The target was a DUF2059 domain-containing protein from Bacteria candidate phyla.

Target sequence: MDIDYSKIEAELVEELALAGLPQPKREELLGKMLEALLKRIFMDTMERLGEKGMTEYESLIETEPSEAAVGKFLEEHIPNYGAFVQDIVDQFKKDIKAVAA

Starting antibody Fv, numbered sequentially along each chain: VH: EVQLQESGPSLVKPSQTLSLTCSVTGDSITYSFWSWIRKFPGNKLEYMGYIYLFDFTRYHPSLKSRISITRDTSKNQYYLQLNSVTTEDTATYYCASRLLAVWGAGTTVTVSS VL: DIVLTQSPATLSVTPGDSVSLSCRASQSISDYLHWYQQKSHESPRLLIKYATESVSGIPSRFSGSGSGTDFTLSINSVETEDFGMYFCQQSHSLPRTFGGGTKLEIK

A model of the two together, with the target as the first chain:
């Protein structure tokens, strides 16, 4: 499953009322939030893979695989990976909104 | 061509922290796995751990309470800290790329009073 | 921890001999076994990855075989530059572990 970063960015701009910021500041803030989200997705994915899954992931990445090959690997090890990621995105947005409130 | 070079002290006193630097040239450290390994007197090798994307680390379980691997991608360097060293930590320390395909030259660290 | 037992501890041979070095794992590691050479005063060098896969720049006289628990590094017609230590290393489970090494020395 492909993560729709443009959609997530649009949602963050709307939900956190970032449109009032100068464009350079808005883009900097969105970049930092997306990096934090990607880190959270990565860390939670590694935890879910477990020790054996992490070792197999290491071996796969060594081959410089296509995005499709990585997606297939993740889906095989984490059934319904798209839903797994969406839950992380939803929780991330909730956490950000709670801090901003 | 990827090259790795260790640097740091050659002598550390017991109970102190061992700190080493690995400088990497020829590739960015951002998107790959970077390892620390040590070789004890008697030719015994021990895989200590690695650092990866987003500062993700995995460590040898016996070292987990004392080891820290960190990095500075702007300097293309990664680091080893080993706390509370004893004479049993005397070894030659190597940094290495993923799959341990490319190794640094090694730096010998003696832990002694 | 997965224990890798290498045998023999020392092999004394004449250049031109063909040799086999053994690595045995305490439990199955599939093909996650790698071979390294370390000559005196040098860093280790990767020879064979994933039990049987060749590595670019390594002479074809080096080959690997095995899977599961029993692995072999073969050197056809040993050359004088081949003398040194040989290590196996597994990447199947954490902690990654090394064998104790085999010293290949001139007879």

Every structure and binding outcome here was predicted by computation, and none was measured in an experiment.

## Round 1

Heavy Y31->K and heavy F54->R improved the modelled interface and were carried forward. Heavy F54 in CDR-H2 had packed against target L38, K39 and F42, whereas arginine kept only F42. Heavy K31 in CDR-H1 grazed target I61, where tyrosine had made no steady contact. These contacts did not explain the gain, though added positive charge may have suited the acidic target.

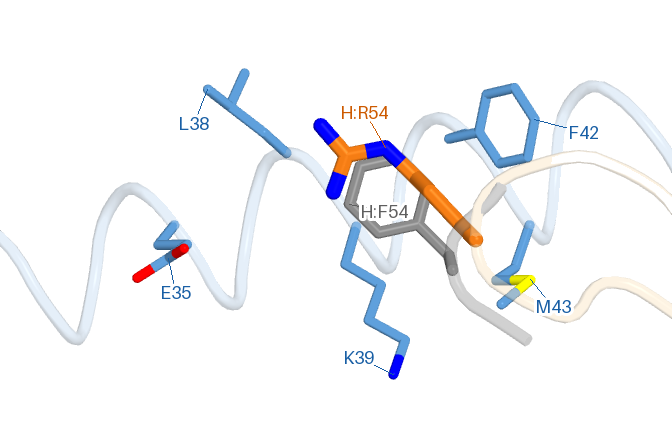
Heavy F54->R beside target L38, K39 and F42, with the old side chain gray, the new one orange and target residues blue. Each close-up shows one of several predicted models, with close polar atoms joined by dashes; the discussion ignores those that don't recur across predictions.

## Round 2

With light Y32->N and light R96->P, the modelled interface deteriorated sharply, and no reliable pose emerged. Light Y32 had lain against target K52, T55 and E56, hydrogen-bonding to the last. Light R96 in CDR-L3 had formed salt bridges with target E51 and E58, which proline cannot make.

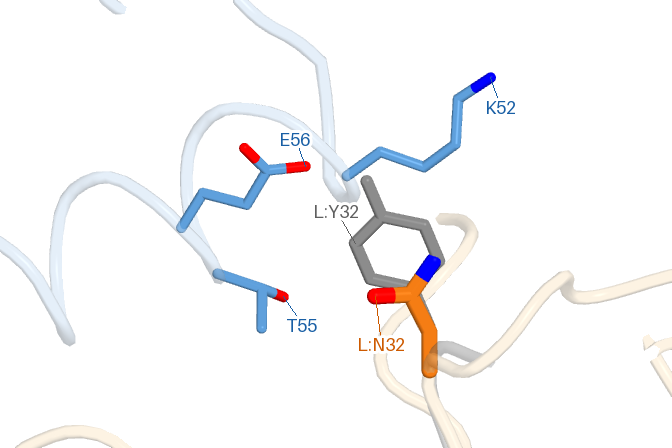
Light Y32->N overlaid on the parent's pose, near target K52, T55 and E56.

## Round 3

Heavy Y50->K, heavy Y52->G, heavy D55->E and light H92->N caused a large deterioration, leaving the modelled placement uncertain. Heavy Y50 had covered target M54, and heavy Y52 target F42, M46 and Y57. Removing both rings from this hydrophobic patch probably mattered. Light H92 had touched target K52, while heavy D55 had no steady partner.

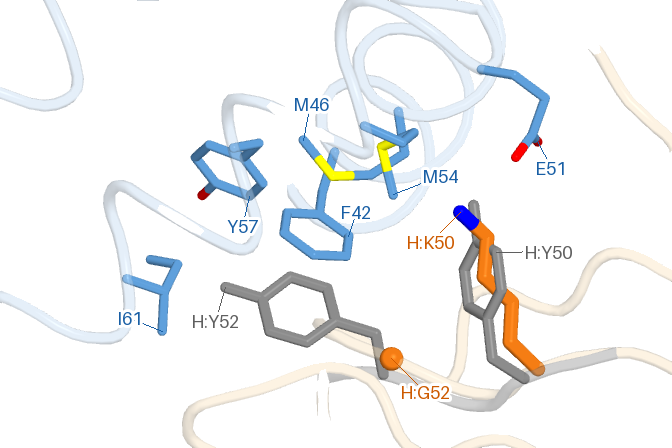
Heavy Y52->G and Y50->K overlaid on the parent's pose, near target F42, M46, M54 and Y57.

## Round 4

Heavy F33->I with heavy R54->F left the modelled interface essentially unchanged, so the parent stayed. Heavy F54 regained target L38 and K39, while heavy position 33 traded target M54, Y57 and E58 for I61. The pose shifted, and neighboring CDR-H2 residues both gained and lost packing, plausibly to no net effect.

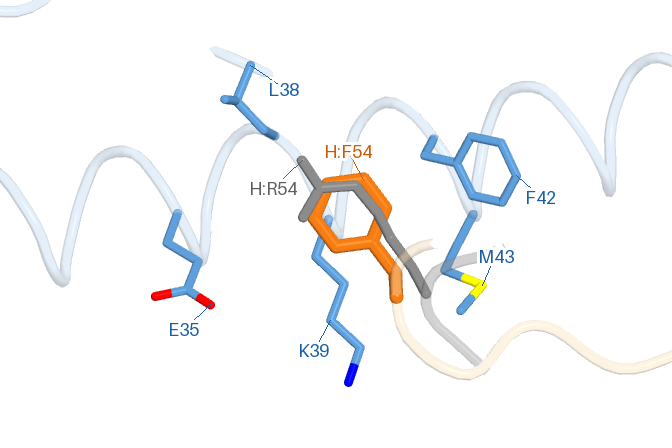
Heavy R54->F beside target L38, K39 and F42.

## Round 5

After heavy F56->Y, heavy L99->Y and light S91->Y, the modelled interface deteriorated severely and had no dependable pose. Heavy F56 had nestled against target M43, M46, E47 and M54, a methionine-rich surface perhaps ill suited to a hydroxyl. Heavy L99 and light S91 had hydrogen-bonded to target E58 and T55 respectively, and bulky rings may have crowded those contacts.

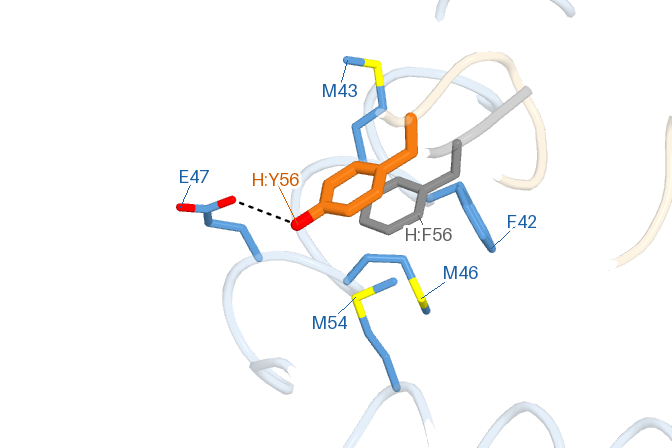
Heavy F56->Y beside target M43, M46, E47 and M54.

## Round 6

Heavy F56->L and light L94->F also brought a steep deterioration, with no trustworthy modelled pose. Leucine remained hydrophobic but lacked the broad face that heavy F56 had offered the target methionines. Light L94 had rested on target E51. The pair did not reveal which substitution was responsible.

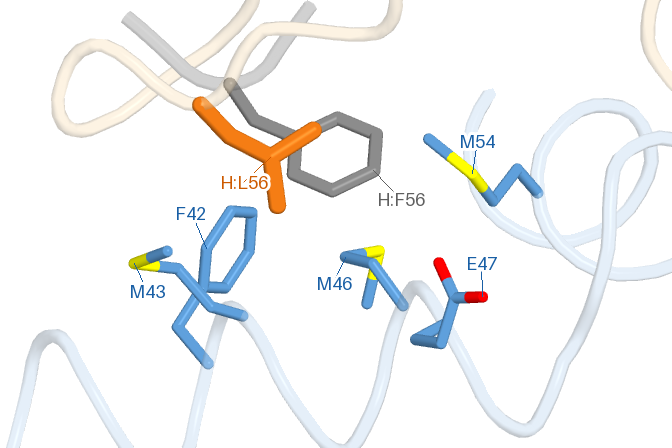
Heavy F56->L beside target M43, M46 and M54.

## Round 7

Under heavy F33->K, heavy R54->T, heavy L99->R and light S93->Y, the modelled interface deteriorated greatly and the pose became unreliable. Lysine put a charge where heavy F33 had packed on target M54, Y57 and E58, a likely cost. Heavy R54's packing on target F42 and heavy L99's on E58 were also at stake, while light S93 had only brushed target E51.

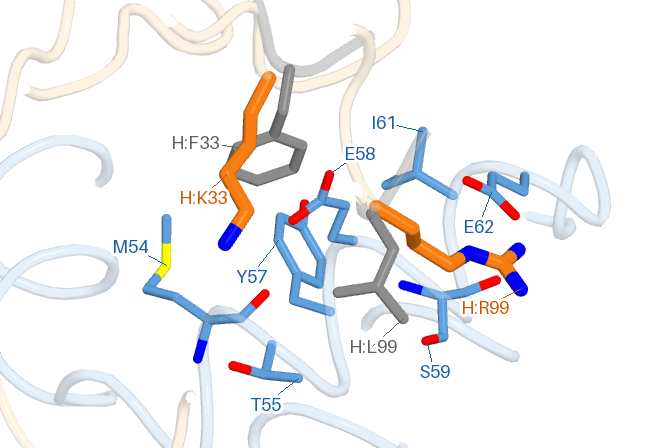
Heavy F33->K and L99->R overlaid on the parent's pose, near target M54, Y57 and E58.

## Round 8

Heavy F33->W, heavy L53->F, light Y32->R and light L94->I produced a major deterioration, without a credible modelled pose. Both heavy substitutions enlarged side chains already touching the target, heavy F33 around Y57 and heavy L53 at F42, so crowding was plausible. The light substitutions altered residues that had met target E51, K52, T55 and E56.

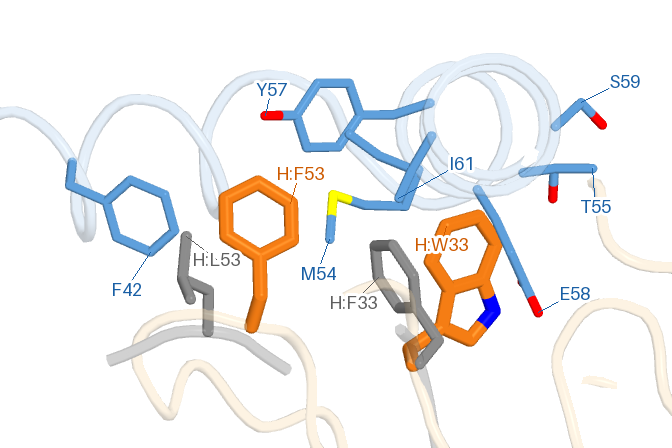
Heavy F33->W and L53->F overlaid on the parent's pose, near target F42, M54 and Y57.

## Round 9

In CDR-H3, heavy R98->Y and heavy L100->Y made the modelled interface deteriorate drastically, and its geometry was left in doubt. Heavy R98 had lain against target E62, so tyrosine removed a positive charge beside an acid. Heavy L100 had no steady target contact, but a ring there might have disturbed the loop.

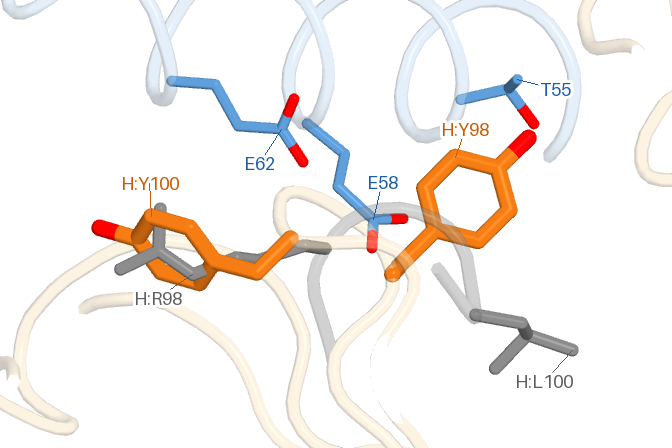
Heavy R98->Y and L100->Y overlaid on the parent's pose, near target E58 and E62.

## Round 10

With heavy L53->I, heavy R54->F and light L94->F, the modelled interface improved, and this became the parent. Heavy I53 kept target F42, heavy F54 again spanned L38, K39 and F42, and light position 94 left E51 to graze T55 and E58. The pose shifted: heavy Y50 gave up target M54 for packing and a hydrogen bond at E58, and heavy F33 exchanged M54 and Y57 for I61. Since heavy R54->F and light L94->F had each appeared before without a gain, the benefit may have depended on the combination.

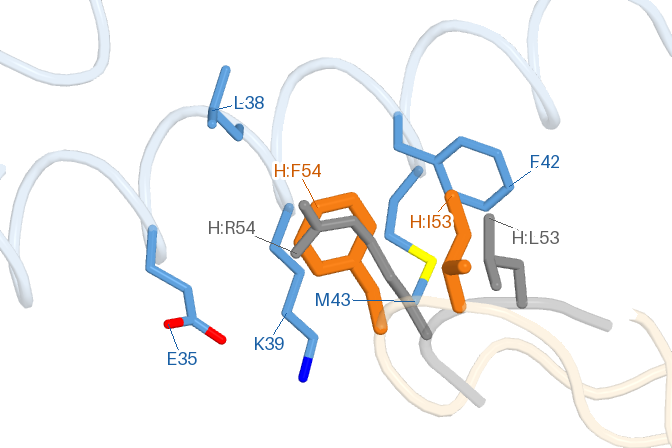
Heavy R54->F and L53->I beside target L38, K39 and F42.

## Round 11

A large deterioration of the modelled interface followed heavy Y52->F, heavy F54->P, light Y50->K and light S93->Y. No convincing pose remained. Heavy Y52, against target F42 and Y57, lost only its hydroxyl, but proline removed the ring covering target L38, K39 and F42 and may have distorted CDR-H2. Both light residues had made only glancing contacts.

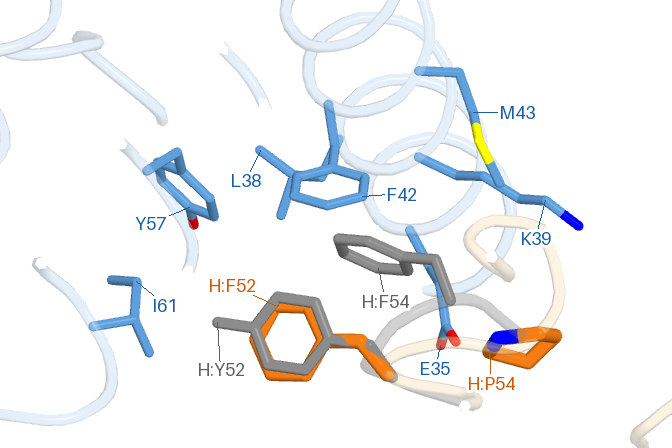
Heavy F54->P and Y52->F overlaid on the parent's pose, near target L38, K39, F42 and Y57.

## Round 12

For heavy I53->Q with light R96->Y, the modelled interface deteriorated heavily. Polar glutamine scarcely reached target F42, on which isoleucine had packed. Light R96's salt bridge, by now with target E62, gave way to a tyrosine hydrogen bond to E58. A neutral bond was probably a poor exchange for a charge pair.

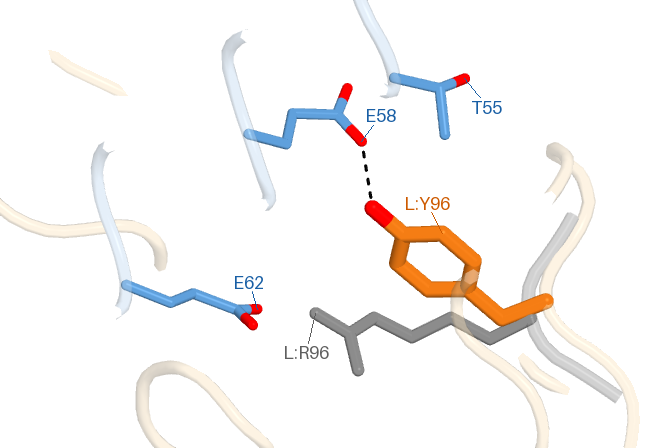
Light R96->Y beside target T55, E58 and E62.

## Round 13

Heavy F54->L, heavy R98->E, light Y32->F and light F94->E led to severe deterioration and an unresolved modelled pose. Heavy R98 had hydrogen-bonded to the backbone of target E62 and formed a salt bridge with E64, so glutamate probably brought repulsion. Light E94 risked the same near target E58. Heavy position 54 lost its ring at target F42, and light position 32 its hydroxyl near S59.

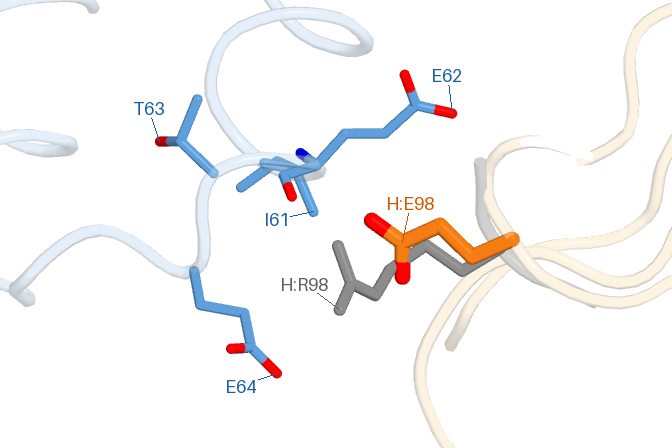
Heavy R98->E overlaid on the parent's pose, near target E62 and E64.

## Round 14

The modelled interface deteriorated with heavy K31->N, heavy F33->L, heavy I53->T and light F94->W, though less drastically. Heavy L33 only skimmed target I61 and E62, where phenylalanine had packed on E58 and I61. Heavy T53 kept target F42, light W94 remained marginal, and heavy position 31 still had no steady partner. Looser packing may have outweighed two gains: heavy Y52 reached target I61, and light R96 paired with E58.

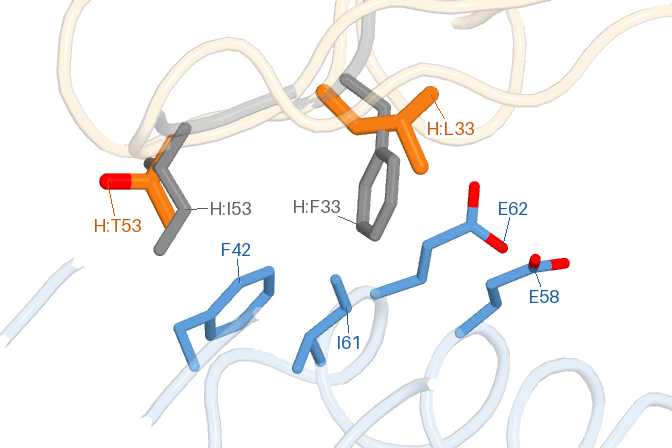
Heavy F33->L and I53->T beside target F42, E58, I61 and E62.

## Round 15

Together, heavy F33->I, heavy L99->G, light Y32->K and light H92->N improved the modelled interface and formed the next parent. Heavy I33 kept target I61 but released E58, and heavy Y52 gained I61. Heavy G99 and light K32 only grazed target E62 and S59, where their predecessors had packed, and light position 92 still brushed T55. The contacts hardly explained the gain, though smaller side chains may have eased the fit.

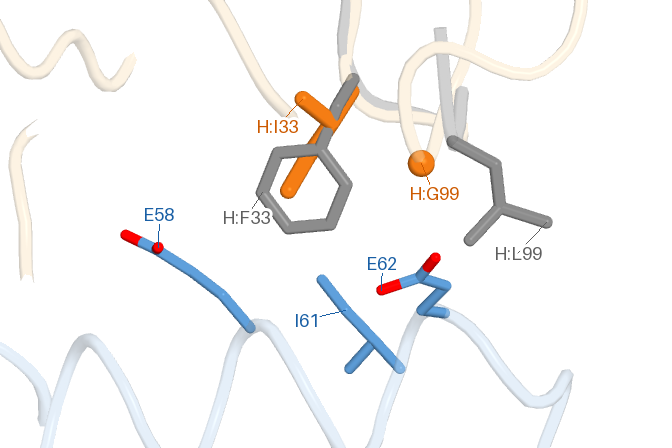
Heavy F33->I and L99->G beside target E58, I61 and E62.

## Round 16

Heavy F54->M, heavy R58->K and heavy G99->K sent the modelled interface into steep deterioration, with no reliable pose. Heavy R58 had formed salt bridges with target E51 and E58, hydrogen-bonded to T55 and the E51 backbone, and packed on M54. Lysine kept the charge but probably could not replace arginine's branched network. Heavy position 54 also lost its ring, and heavy K99 added bulk near target E62.

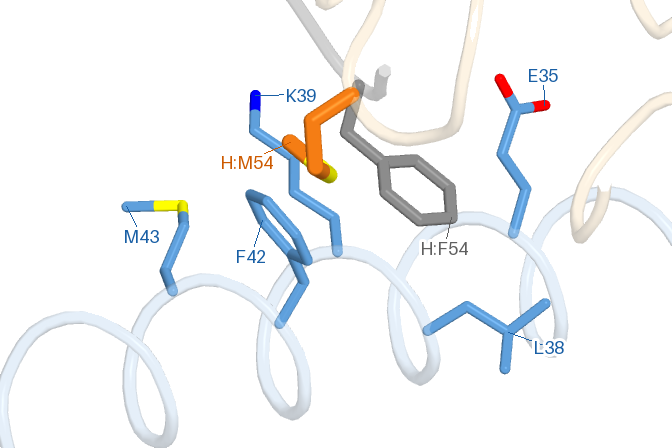
Heavy F54->M beside target L38, K39 and F42.

## Round 17

With heavy F56->L, light K32->Q, light F94->N and light R96->N, the modelled interface deteriorated greatly. Heavy L56 kept target F42, M43 and M46 but lost M54. Light N96 had no steady contact in place of the salt bridge to target E62, and heavy R98 lost its bond to that residue's backbone. Light Q32's new hydrogen bond to target S59 and light N94's faint touch on E51 apparently could not compensate.

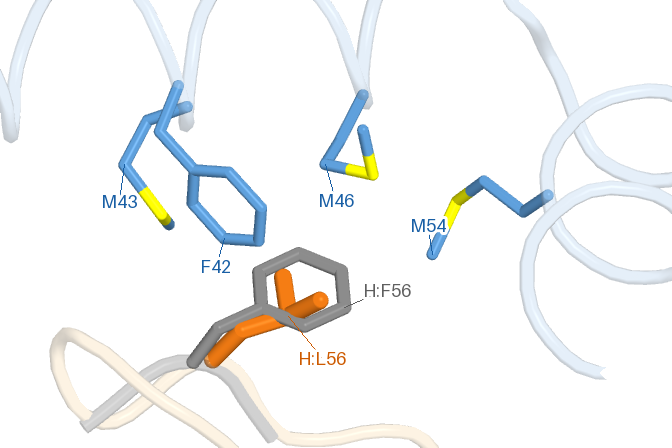
Heavy F56->L beside target F42, M43, M46 and M54.

## Round 18

Heavy F54->D, light K32->F and light F94->R gave a large deterioration and no dependable modelled pose. Aspartate placed a short, charged group where a ring had covered target L38, K39 and F42, probably a poor match for that largely nonpolar surface. The two light residues had only skimmed target S59, T55 and E58.

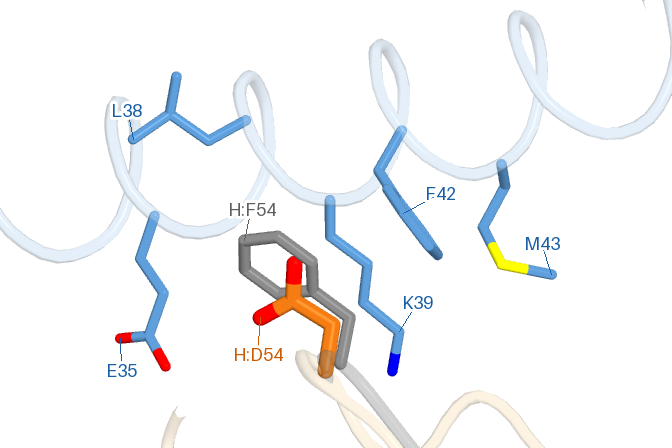
Heavy F54->D beside target L38, K39 and F42.

## The resulting design

The round 15 design was the best overall, with a confidently modelled interface much improved over the start. It carried heavy Y31->K, F33->I, L53->I and L99->G, and light Y32->K, H92->N and L94->F.

Final sequence: VH: EVQLQESGPSLVKPSQTLSLTCSVTGDSITKSIWSWIRKFPGNKLEYMGYIYIFDFTRYHPSLKSRISITRDTSKNQYYLQLNSVTTEDTATYYCASRGLAVWGAGTTVTVSS VL: DIVLTQSPATLSVTPGDSVSLSCRASQSISDKLHWYQQKSHESPRLLIKYATESVSGIPSRFSGSGSGTDFTLSINSVETEDFGMYFCQQSNSFPRTFGGGTKLEIK

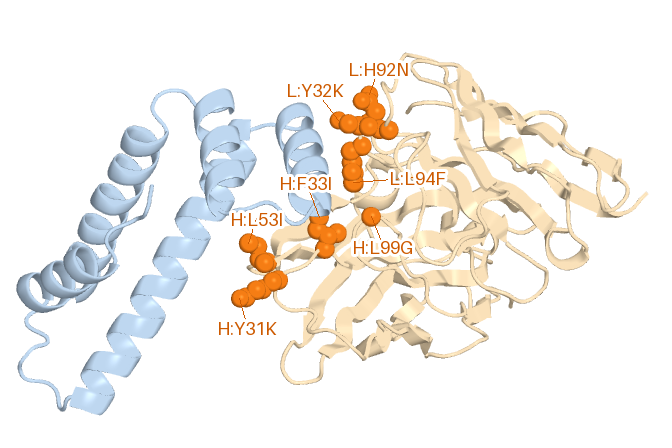
The final complex, with the target pale blue, the binder pale orange and side chains differing from the start as orange spheres.

No substitution was tested alone, so preferences at single positions remained inferences. The predictions favored a hydrophobic CDR-H2 over the target's helical patch of L38, F42, M43, M46, M54 and Y57. That meant tyrosine at heavy 52, phenylalanine at heavy 56, an aliphatic side chain at heavy 53, and phenylalanine at heavy 54, where arginine was also tolerated. Isoleucine at heavy 33 suited neighboring target I61.

For the target's glutamates, the predictions favored arginines: heavy R58 at E51 and E58, heavy R98 at E62 and E64, and light R96 at E62. Heavy Y50 and light Y50 added hydrogen bonds to target E58 and E62 respectively.

The predictions argued against replacing those arginines, heavy Y52 or heavy F56, since every such variant deteriorated sharply, even when that replacement was conservative. They also disfavored acidic side chains facing the target and large residues at heavy 99.